# Mutating a minibinder against a malectin domain-containing protein

The target was a malectin domain-containing protein from Acidobacteriota, possibly a single domain of it. Its site consisted mostly of loops, with some strand and helix alongside, and the binder was a helical miniprotein of 63 residues.

Target sequence: MASELNPVRVWVQEEKVFTDSRKQIWMPDRFWTGGQAGIGSAFVDGTQDPGLYSKERYGNFTYAIPVDSGRYAVTLHFAETYWGLDNPGGGGVGTRVFDVFCNGVALLHNFDIYKEAGSSRALTKTFHSLKPNAQGKLLLSFVPVVNYASIRAIEVVDESP

Starting binder: MSPLEQVLNSPYFTPETKARIIKAVAFAKEQEFSDKETIELLRKHYGKYFNDEQIKAIFEKYQ

The two are predicted to dock like this:
């Protein structure tokens, strides 16, 4: 089961596959629990693949991604398209803040997409040397601190020697 | 006056806004958004300038 899902690339879409500019295939969203899917933005800078950011999952949610034994790199794709300057919700730094954990270990603490990247600009974060828990999962938890957590796409790649 | 005529006569319907609306609708088509999703996208970007009837008219004009 898990060996057939390497690499794992999911984007927030119910049924559609996305082929990115590097010819990588992104599958419909899966492995999530909680949160809601919503419309993202037509206008995201800083990426060759703005379509990847067309929808988002937001709220308080997890992804339990099945993987084989081994060591993994996880790349998380973010964009702040609701809060901040020239965005519908206004506000700015400090308006969306959340934590991200993998198997209980903090990857991002008090993370603020807008603070790091500004309005409507793609931001990626990559974490290395992640290992599955006893249930064979990379359990990614997105935990709100101020307003809702948010994600656009998740990539998991085997980096075992 | 029809909702579309209201849009076309609006001071918010500048050439720049028109061009961005056309790009947003094209983006929605590329992403295979449903009609409802495309209207929601337009409302999200332009709802502060146009009411729901006007947003639907924009969608119908540029889809």
């Amino acid at each position: 089961m898990a060996s057939e899902l390497n690499p794992v690339r999911v984007w927030v879409q119910e049924e559609k596959v996305f082929t990115d500019s590097r010819k990588q295939i992104w599958m419909p969203d899966r492995f999530w629990t909680g949160g809601q899917a919503g419309i993202g933005s037509a206008f995201v800078d800083g990426t060759q693949d703005p379509g990847l950011y067309s929808k988002e999952r937001y709220g308080n949610f997890t992804y339990a991604i099945p993987v084989d034994s081994g060591r993994y790199a996880v790349t998380l794709h973010f964009a702040e398209t609701y809060w901040g300057l020239d965005n519908p919700g206004g506000g700015g730094v400090g308006t969306r803040v959340f934590d991200v954990f993998c198997n209980g270990v903090a990857l991002l603490h008090n993370f603020d997409i807008y603070k790091e990247a500004g309005s409507s600009r793609a931001l990626t974060k990559t974490f290395h040397s992640l290992k599955p828990n006893a249930q064979g999962k990379l359990l990614l938890s997105f935990v709100p601190v101020v307003n809702y957590a948010s994600i656009r796409a998740i990539e998991v790649v085997d980096e075992s020697p | 006056m029809s909702p579309l005529e209201q849009v076309l006569n609006s001071p918010y319907f500048t050439p720049e806004t028109k061009a961005r609306i056309i790009k947003a609708v094209a983006f929605a088509k590329e992403q295979e958004f449903s009609d409802k999703e495309t209207i929601e996208l337009l409302r999200k970007h332009y709802g502060k300038y146009f009411n729901d009837e006007q947003i639907k008219a924009i969608f119908e004009k540029y889809q």

Every structure here was predicted, and every binding outcome was computed from those structures rather than measured.

The binder met the target through helices 2 and 3 and the loop between them. On helix 2, Arg20 and Ala24 lay against target Phe43, Phe27 sat among target Ala42, Pro50, Gly51 and Ser54, and Gln31 hydrogen-bonded to that serine. In the loop, Glu32 touched target Lys16, while Phe33 covered target Ile39, Ser54 and Lys55. Helix 3 laid Glu37, Glu40, Leu41, Lys44 and His45 along the target segment from Ile39 to Phe43.

Each mutant was made from the best design so far, called the parent, and compared with it.

## 1. F27Y and Y49K

The binder was altered by F27Y and Y49K, and its predicted grip loosened sharply. Binder Phe27 had nestled against target Pro50 and Gly51, where an added hydroxyl might find neither room nor a partner. Binder Tyr49, on helix 3, had made no lasting contact. The mutant had no reliable pose, so suspicion of the new hydroxyl was only an inference.

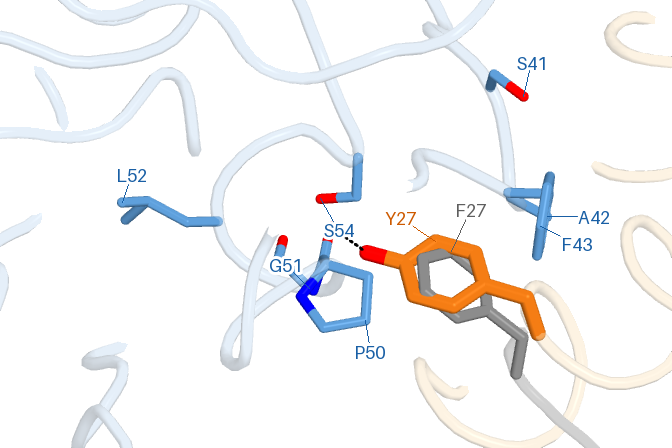
F27Y near target Ala42, Pro50, Gly51 and Ser54, with the old side chain gray, the new one orange and target residues blue. In every panel, a dashed line is a polar contact in that particular model; some don't hold up in repeat predictions, and the text doesn't count them.

## 2. R20W and F33Y

Introducing R20W and F33Y greatly lowered the predicted affinity. Binder Arg20 had leaned on target Phe43, and binder Phe33 on target Ile39, Ser54 and Lys55. Rigid tryptophan or the extra hydroxyl could each have spoiled a close fit, but no trustworthy complex emerged to distinguish them.

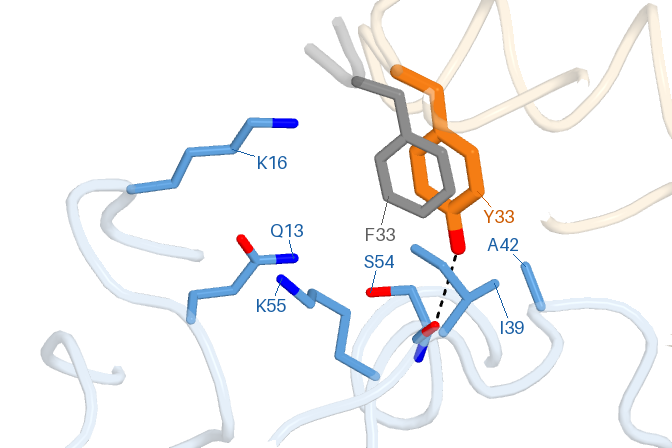
F33Y beside target Ile39, Ser54 and Lys55.

## 3. Y12D and Q31L

Modelling indicated that Y12D and Q31L strengthened the interface. Binder Gln31 had touched target Gly51 and hydrogen-bonded to Ser54. Leucine gave up that bond, kept Gly51 and reached the rings of target Trp11 and Phe18, while binder His45 gained a hydrogen bond to target Ser41.

Covering aromatic surface with a nonpolar side chain seemed the likelier source of the gain, since binder position 12, in a loop, had no steady contact before or after. The mutations were not tested apart, and both went into the new parent.

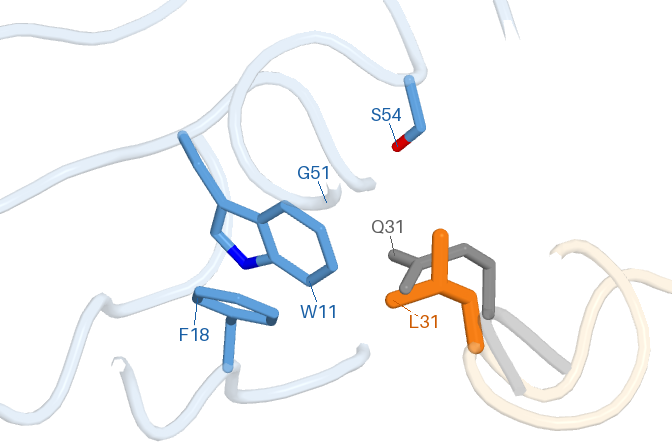
Q31L among target Trp11, Phe18, Gly51 and Ser54.

## 4. E37M and E40F

With E37M and E40F, the binder's computed hold became far weaker. Both glutamates had rested on target Ile39, and binder Glu37 had formed a salt bridge with target Lys55. Hydrophobic replacements might look suitable beside an isoleucine, yet the mutant could not be placed with confidence. Losing the charge pair may have outweighed any extra packing.

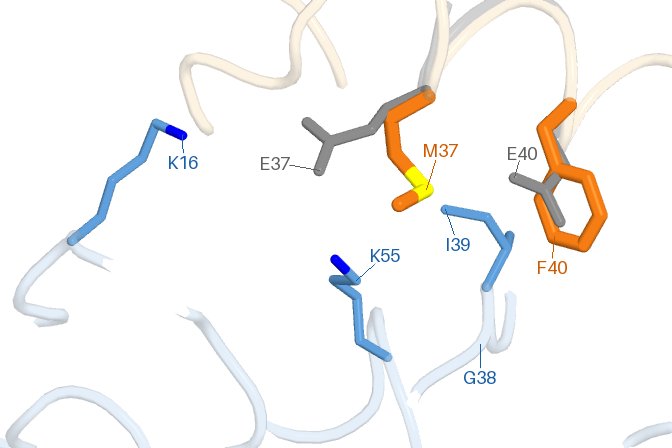
E37M and E40F laid onto the parent's pose, near target Lys16, Ile39 and Lys55.

## 5. F27L and E32K

Putting F27L and E32K into the binder cut its expected affinity steeply, leaving no dependable pose. Leucine may have underfilled the space that binder Phe27 occupied between target Ala42, Pro50, Gly51 and Ser54. Binder Glu32 had lain against target Lys16, so a lysine there could also have brought like charges together.

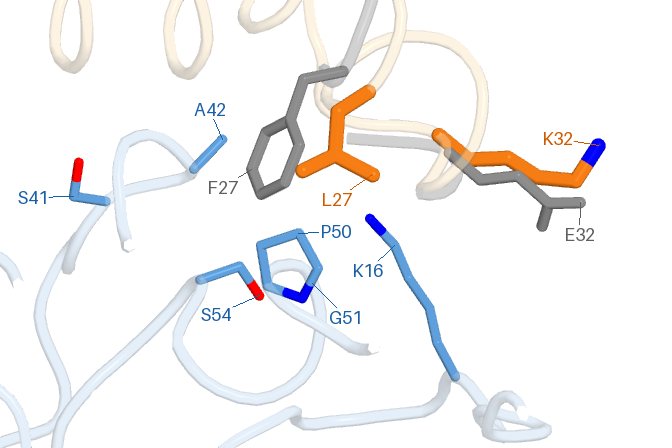
F27L and E32K with target Lys16, Ala42, Pro50, Gly51 and Ser54.

## 6. K44Y and H45L

K44Y and H45L were predicted to weaken the interface severely. In the parent, binder Lys44 touched target Ile39, hydrogen-bonded to its backbone and paired with target Glu56. Binder His45 lay against target Ser41 and Phe43, hydrogen-bonding to Ser41 and the backbone of Ala42. A leucine side chain cannot make those bonds, although without a settled pose either mutation could have been responsible.

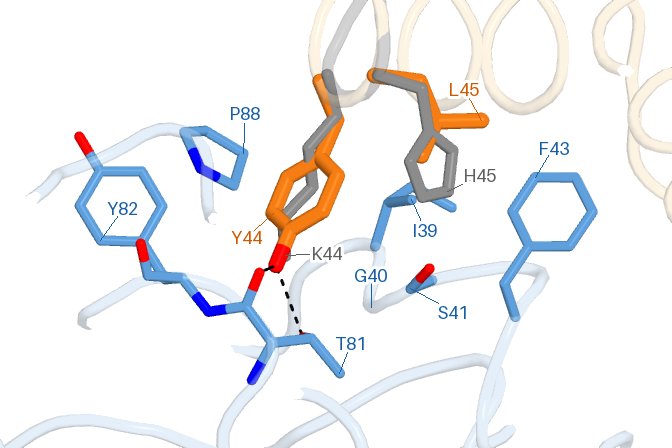
K44Y and H45L near target Ile39, Ser41, Phe43 and Tyr82.

## 7. L8R and K44F

The binder received L8R and K44F, and its predicted grip tightened. Binder Phe44 gave up the lysine's hydrogen bond and salt bridge but kept target Ile39 and spread onto target Ser41, Thr81, Tyr82 and Pro88. Elsewhere, binder Glu37 lost touch with Ile39. Position 8, on binder helix 1, made no consistent contact as leucine or arginine.

A ring packed against tyrosine and proline plausibly repaid the lost polar bonds, though L8R may have contributed. That a ring fitted here also pointed to H45L in mutant 6, without clearing the tyrosine's hydroxyl. This mutant became the parent.

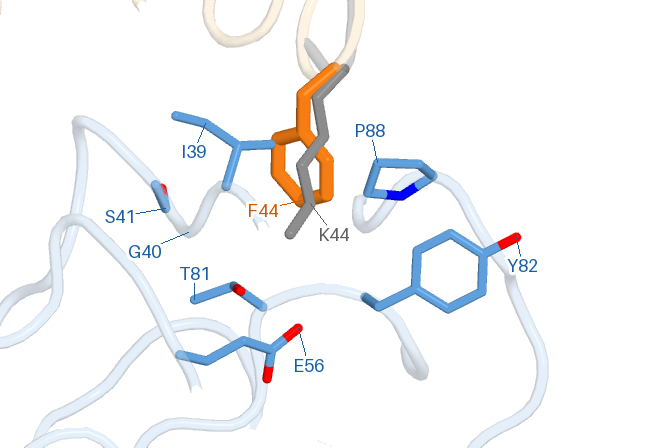
K44F among target Ile39, Ser41, Glu56, Thr81, Tyr82 and Pro88.

## 8. N9R and K18R

Introducing N9R and K18R left the predicted affinity about where it was. These positions, on binder helices 1 and 2, did not steadily engage the target with either the old or the new side chains, which probably explained the indifference. Neither mutation was kept.

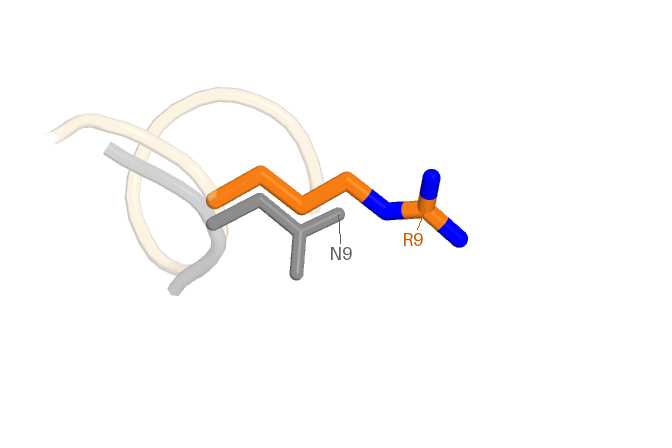
N9R, with no target residue near enough to be drawn.

## 9. R20K and L41Y

In the calculation, R20K and L41Y left the interface much weaker, with no convincing arrangement of the two chains. Binder Leu41 had fitted against target Ile39, Ser41 and Ala42, where tyrosine may have been too large and polar. Lysine kept the charge of binder Arg20 but lacked the flat guanidinium group that can suit a ring such as target Phe43.

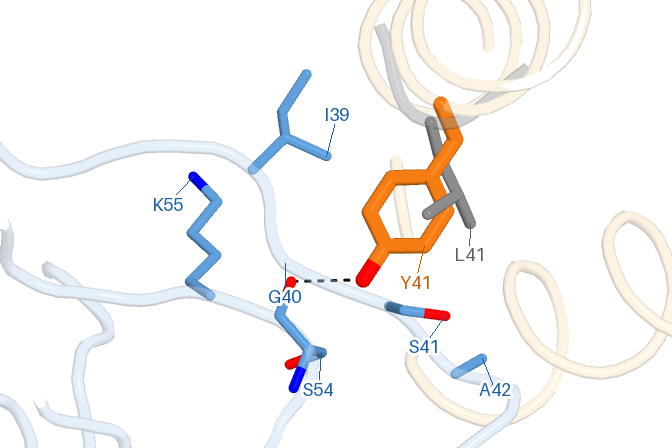
L41Y beside target Ile39, Ser41 and Ala42.

## 10. I22K and Y49K

After I22K and Y49K, the binder's modelled hold was essentially unchanged. Neither position, on helices 2 and 3, had a stable target contact before or after. Binder Lys23 newly touched target Phe43, and binder Lys48 hydrogen-bonded to the backbone of target Pro88, without evident benefit, so the parent stayed. The tolerance of Y49K here, albeit in a later parent, made F27Y the likelier culprit in mutant 1.

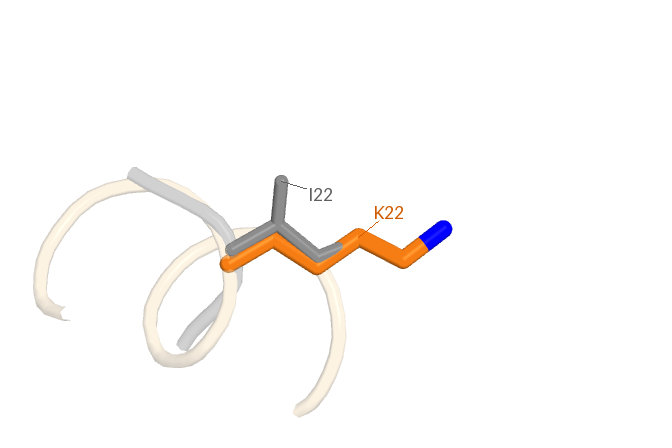
I22K, with no target residue within drawing range.

## 11. R20T and E40T

Bringing in R20T and E40T lowered the computed affinity drastically, and the pose became uncertain. Threonine may have been too short to reach target Phe43 from binder position 20, or target Ile39 from position 40. Its branched side chain is also a poor helix former, so both binding helices could have suffered.

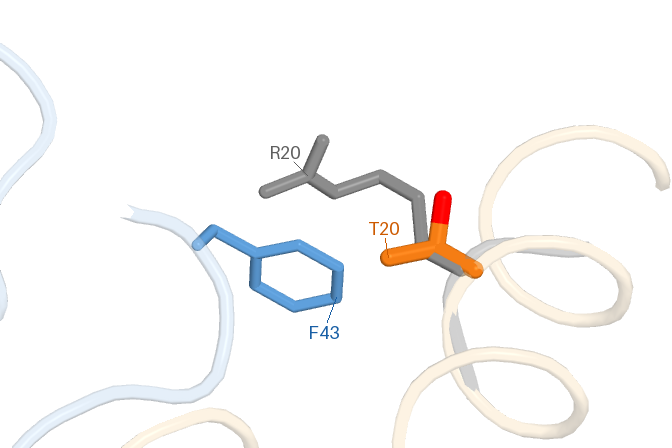
R20T laid onto the parent's pose, next to target Phe43.

## 12. F33H and H45R

The prediction for F33H and H45R was a far weaker interface, with no credible placement. Histidine put a smaller, more polar ring where binder Phe33 had covered target Ile39 and Ser54. Arginine can donate hydrogen bonds, but was perhaps too long to reproduce those from binder His45 to target Ser41 and Ala42.

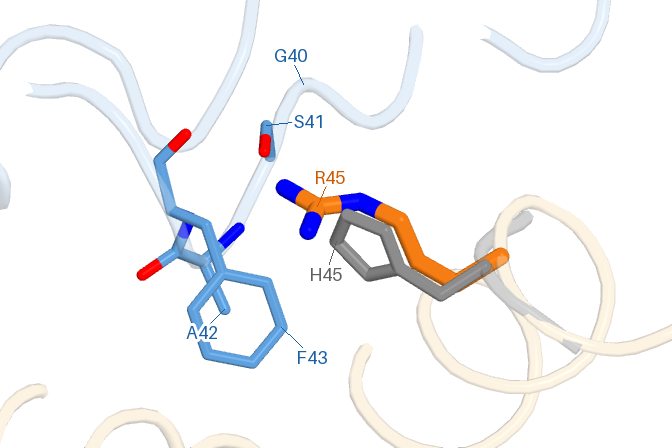
H45R superposed on the parent's pose, beside target Ser41, Ala42 and Phe43.

## 13. F33M and F59Y

The binder was changed by F33M and F59Y, and its expected grip slackened greatly. Binder Phe59, on helix 4, had no regular target contact, whereas Phe33 had rested on target Ile39 and Ser54. Flexible methionine may have been a poor substitute for a flat ring, or Tyr59 may have disturbed the binder's fold. The complex was too uncertain to tell.

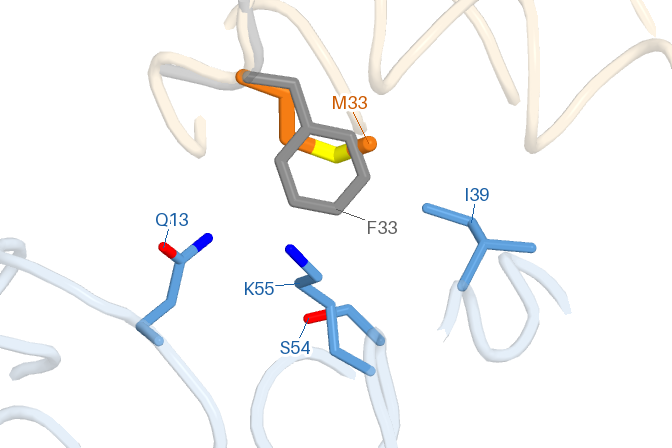
F33M laid onto the parent's pose, near target Ile39, Ser54 and Lys55.

## 14. R20Q and A24D

Introducing R20Q and A24D reduced the predicted affinity by a wide margin. Binder Arg20 and Ala24 had both lain against target Phe43. The mutant adopted a different pose, with Gln20 just grazing target Thr33 and Gly34, and Asp24 hydrogen-bonding to Thr33. A carboxylate pressed against a phenyl ring would be costly to desolvate, which may have helped displace the binder.

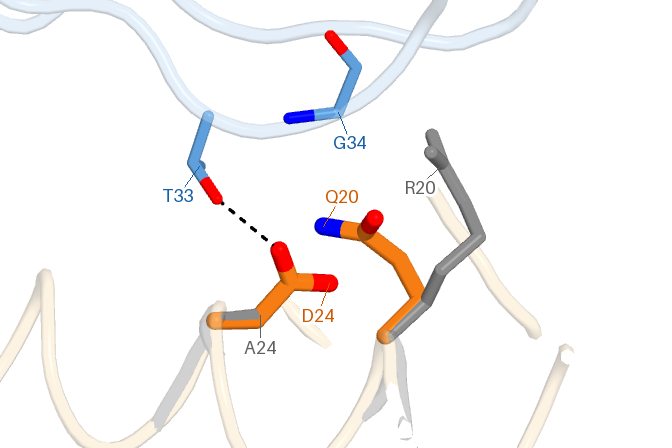
A24D and R20Q near target Thr33 and Gly34, with the parent laid onto the new pose.

## 15. R20I and E37S

According to the modelling, R20I and E37S badly weakened the interface, and no clear pose remained. In this parent, binder Glu37 formed salt bridges with target Lys16 and Lys55, which a short, neutral serine could not replace. Isoleucine may also have fitted target Phe43 less well than binder Arg20 had.

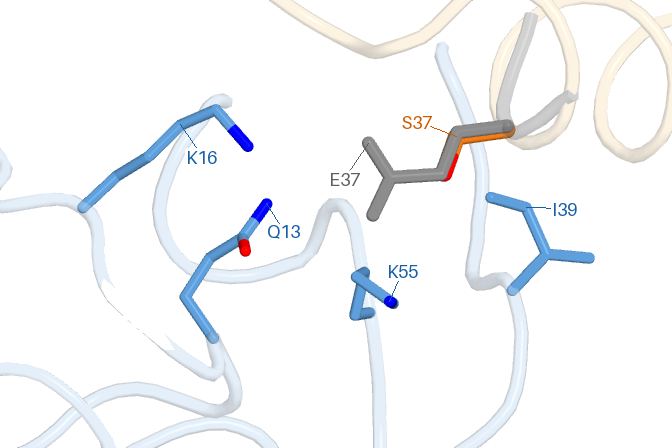
E37S overlaid on the parent's pose, near target Lys16, Ile39 and Lys55.

## 16. E37L and H45N

With E37L and H45N in place, the binder's predicted hold was far looser and its position unresolved. Leucine removed the charge facing target Lys16 and Lys55. Asparagine can mimic some of histidine's hydrogen bonding, but offered no ring to lay against target Phe43. Either loss could have mattered.

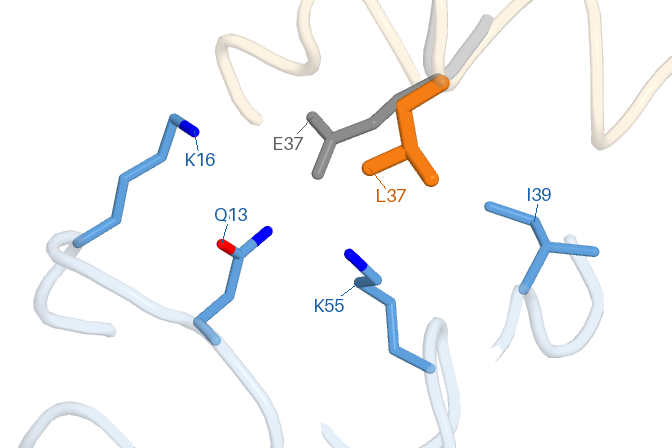
E37L laid onto the parent's pose, beside target Lys16 and Lys55.

## 17. E32Y and H45L

Adding E32Y and H45L brought a large fall in computed affinity, with no well-defined complex. Tyrosine replaced the acid beside target Lys16, and leucine again removed the group that had hydrogen-bonded to target Ser41 and Ala42. H45L had now fared poorly with different partners, suggesting that hydrophobic bulk was not enough there.

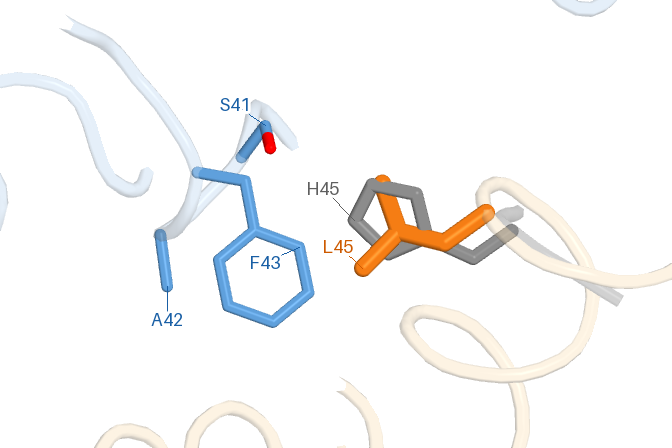
H45L beside target Ser41, Ala42 and Phe43.

## 18. E32R and E37Q

E32R and E37Q were modelled as greatly weakening the interface. Binder Glu32 had touched target Lys16, and binder Glu37 had paired with both Lys16 and Lys55. Reversing one charge and neutralising the other probably turned attraction into repulsion, although no reliable pose was available to confirm it.

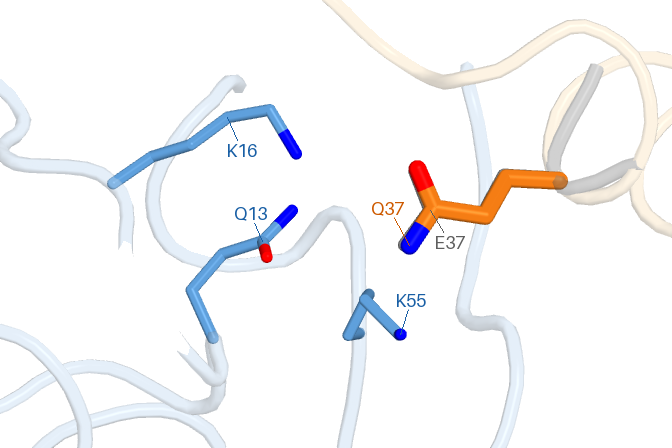
E37Q superposed on the parent's pose, near target Gln13, Lys16 and Lys55.

## 19. L4I and F33M

The binder was altered by L4I and F33M, and its predicted grip loosened sharply, leaving its placement in doubt. Binder Leu4, on helix 1, had no persistent target contact. Since F33M had also done badly in mutant 13, losing the ring over target Ile39 and Ser54 was the simplest shared explanation.

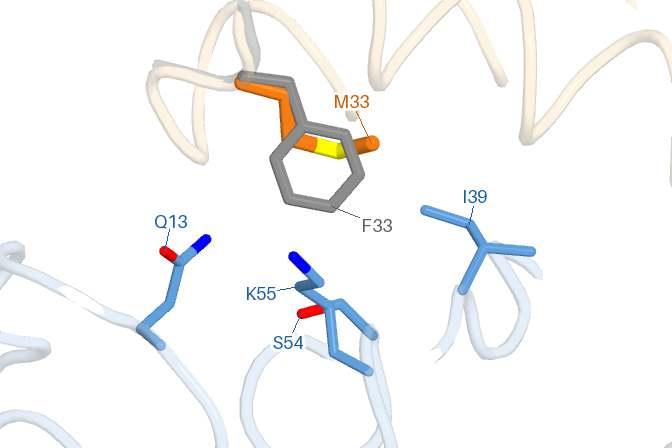
F33M overlaid on the parent's pose, with target Gln13, Ile39, Ser54 and Lys55.

## The best design

Mutant 7 was the best overall, carrying L8R, Y12D, Q31L and K44F. It was predicted to bind far better than the starting design, and its interface was modelled with confidence.

Final binder: MSPLEQVRNSPDFTPETKARIIKAVAFAKELEFSDKETIELLRFHYGKYFNDEQIKAIFEKYQ

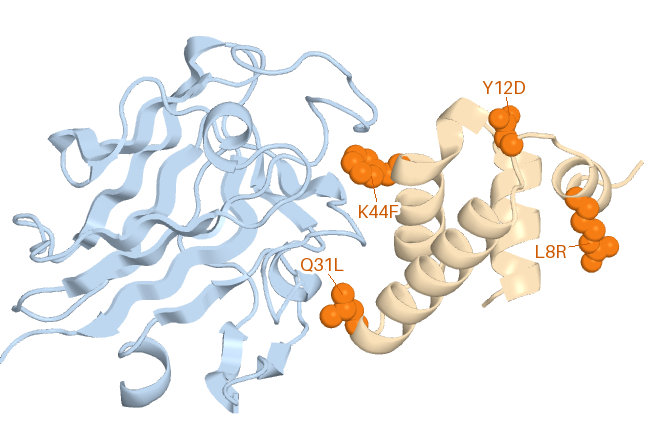
The whole final complex, with the target pale blue, the binder pale orange and the side chains that differ from the start as orange spheres.

## What this target wants from a binder

The predictions favored a hydrophobic centre of binder Phe27, Phe33 and Leu41, extended by leucine at 31 against target Trp11 and Phe18 and by phenylalanine at 44 against target Thr81, Tyr82 and Pro88. They also favored keeping specific polar contacts: histidine at 45 for target Ser41 and the Ala42 backbone, and glutamates at 32 and 37 facing the target's Lys16 and Lys55 patch. Binder Arg20 and a small Ala24 suited target Phe43, and binder Glu40 stayed against target Ile39.

Mutations always came in pairs, so these individual preferences remained inferences. With that caveat, the predictions argued against resizing the central hydrophobic residues or making them more polar, replacing His45 or Arg20, removing the acids near the target's lysines, and placing an acid against target Phe43. Adding basic residues at binder positions 9, 18, 22 and 49, away from the contact surface, brought no predicted gain.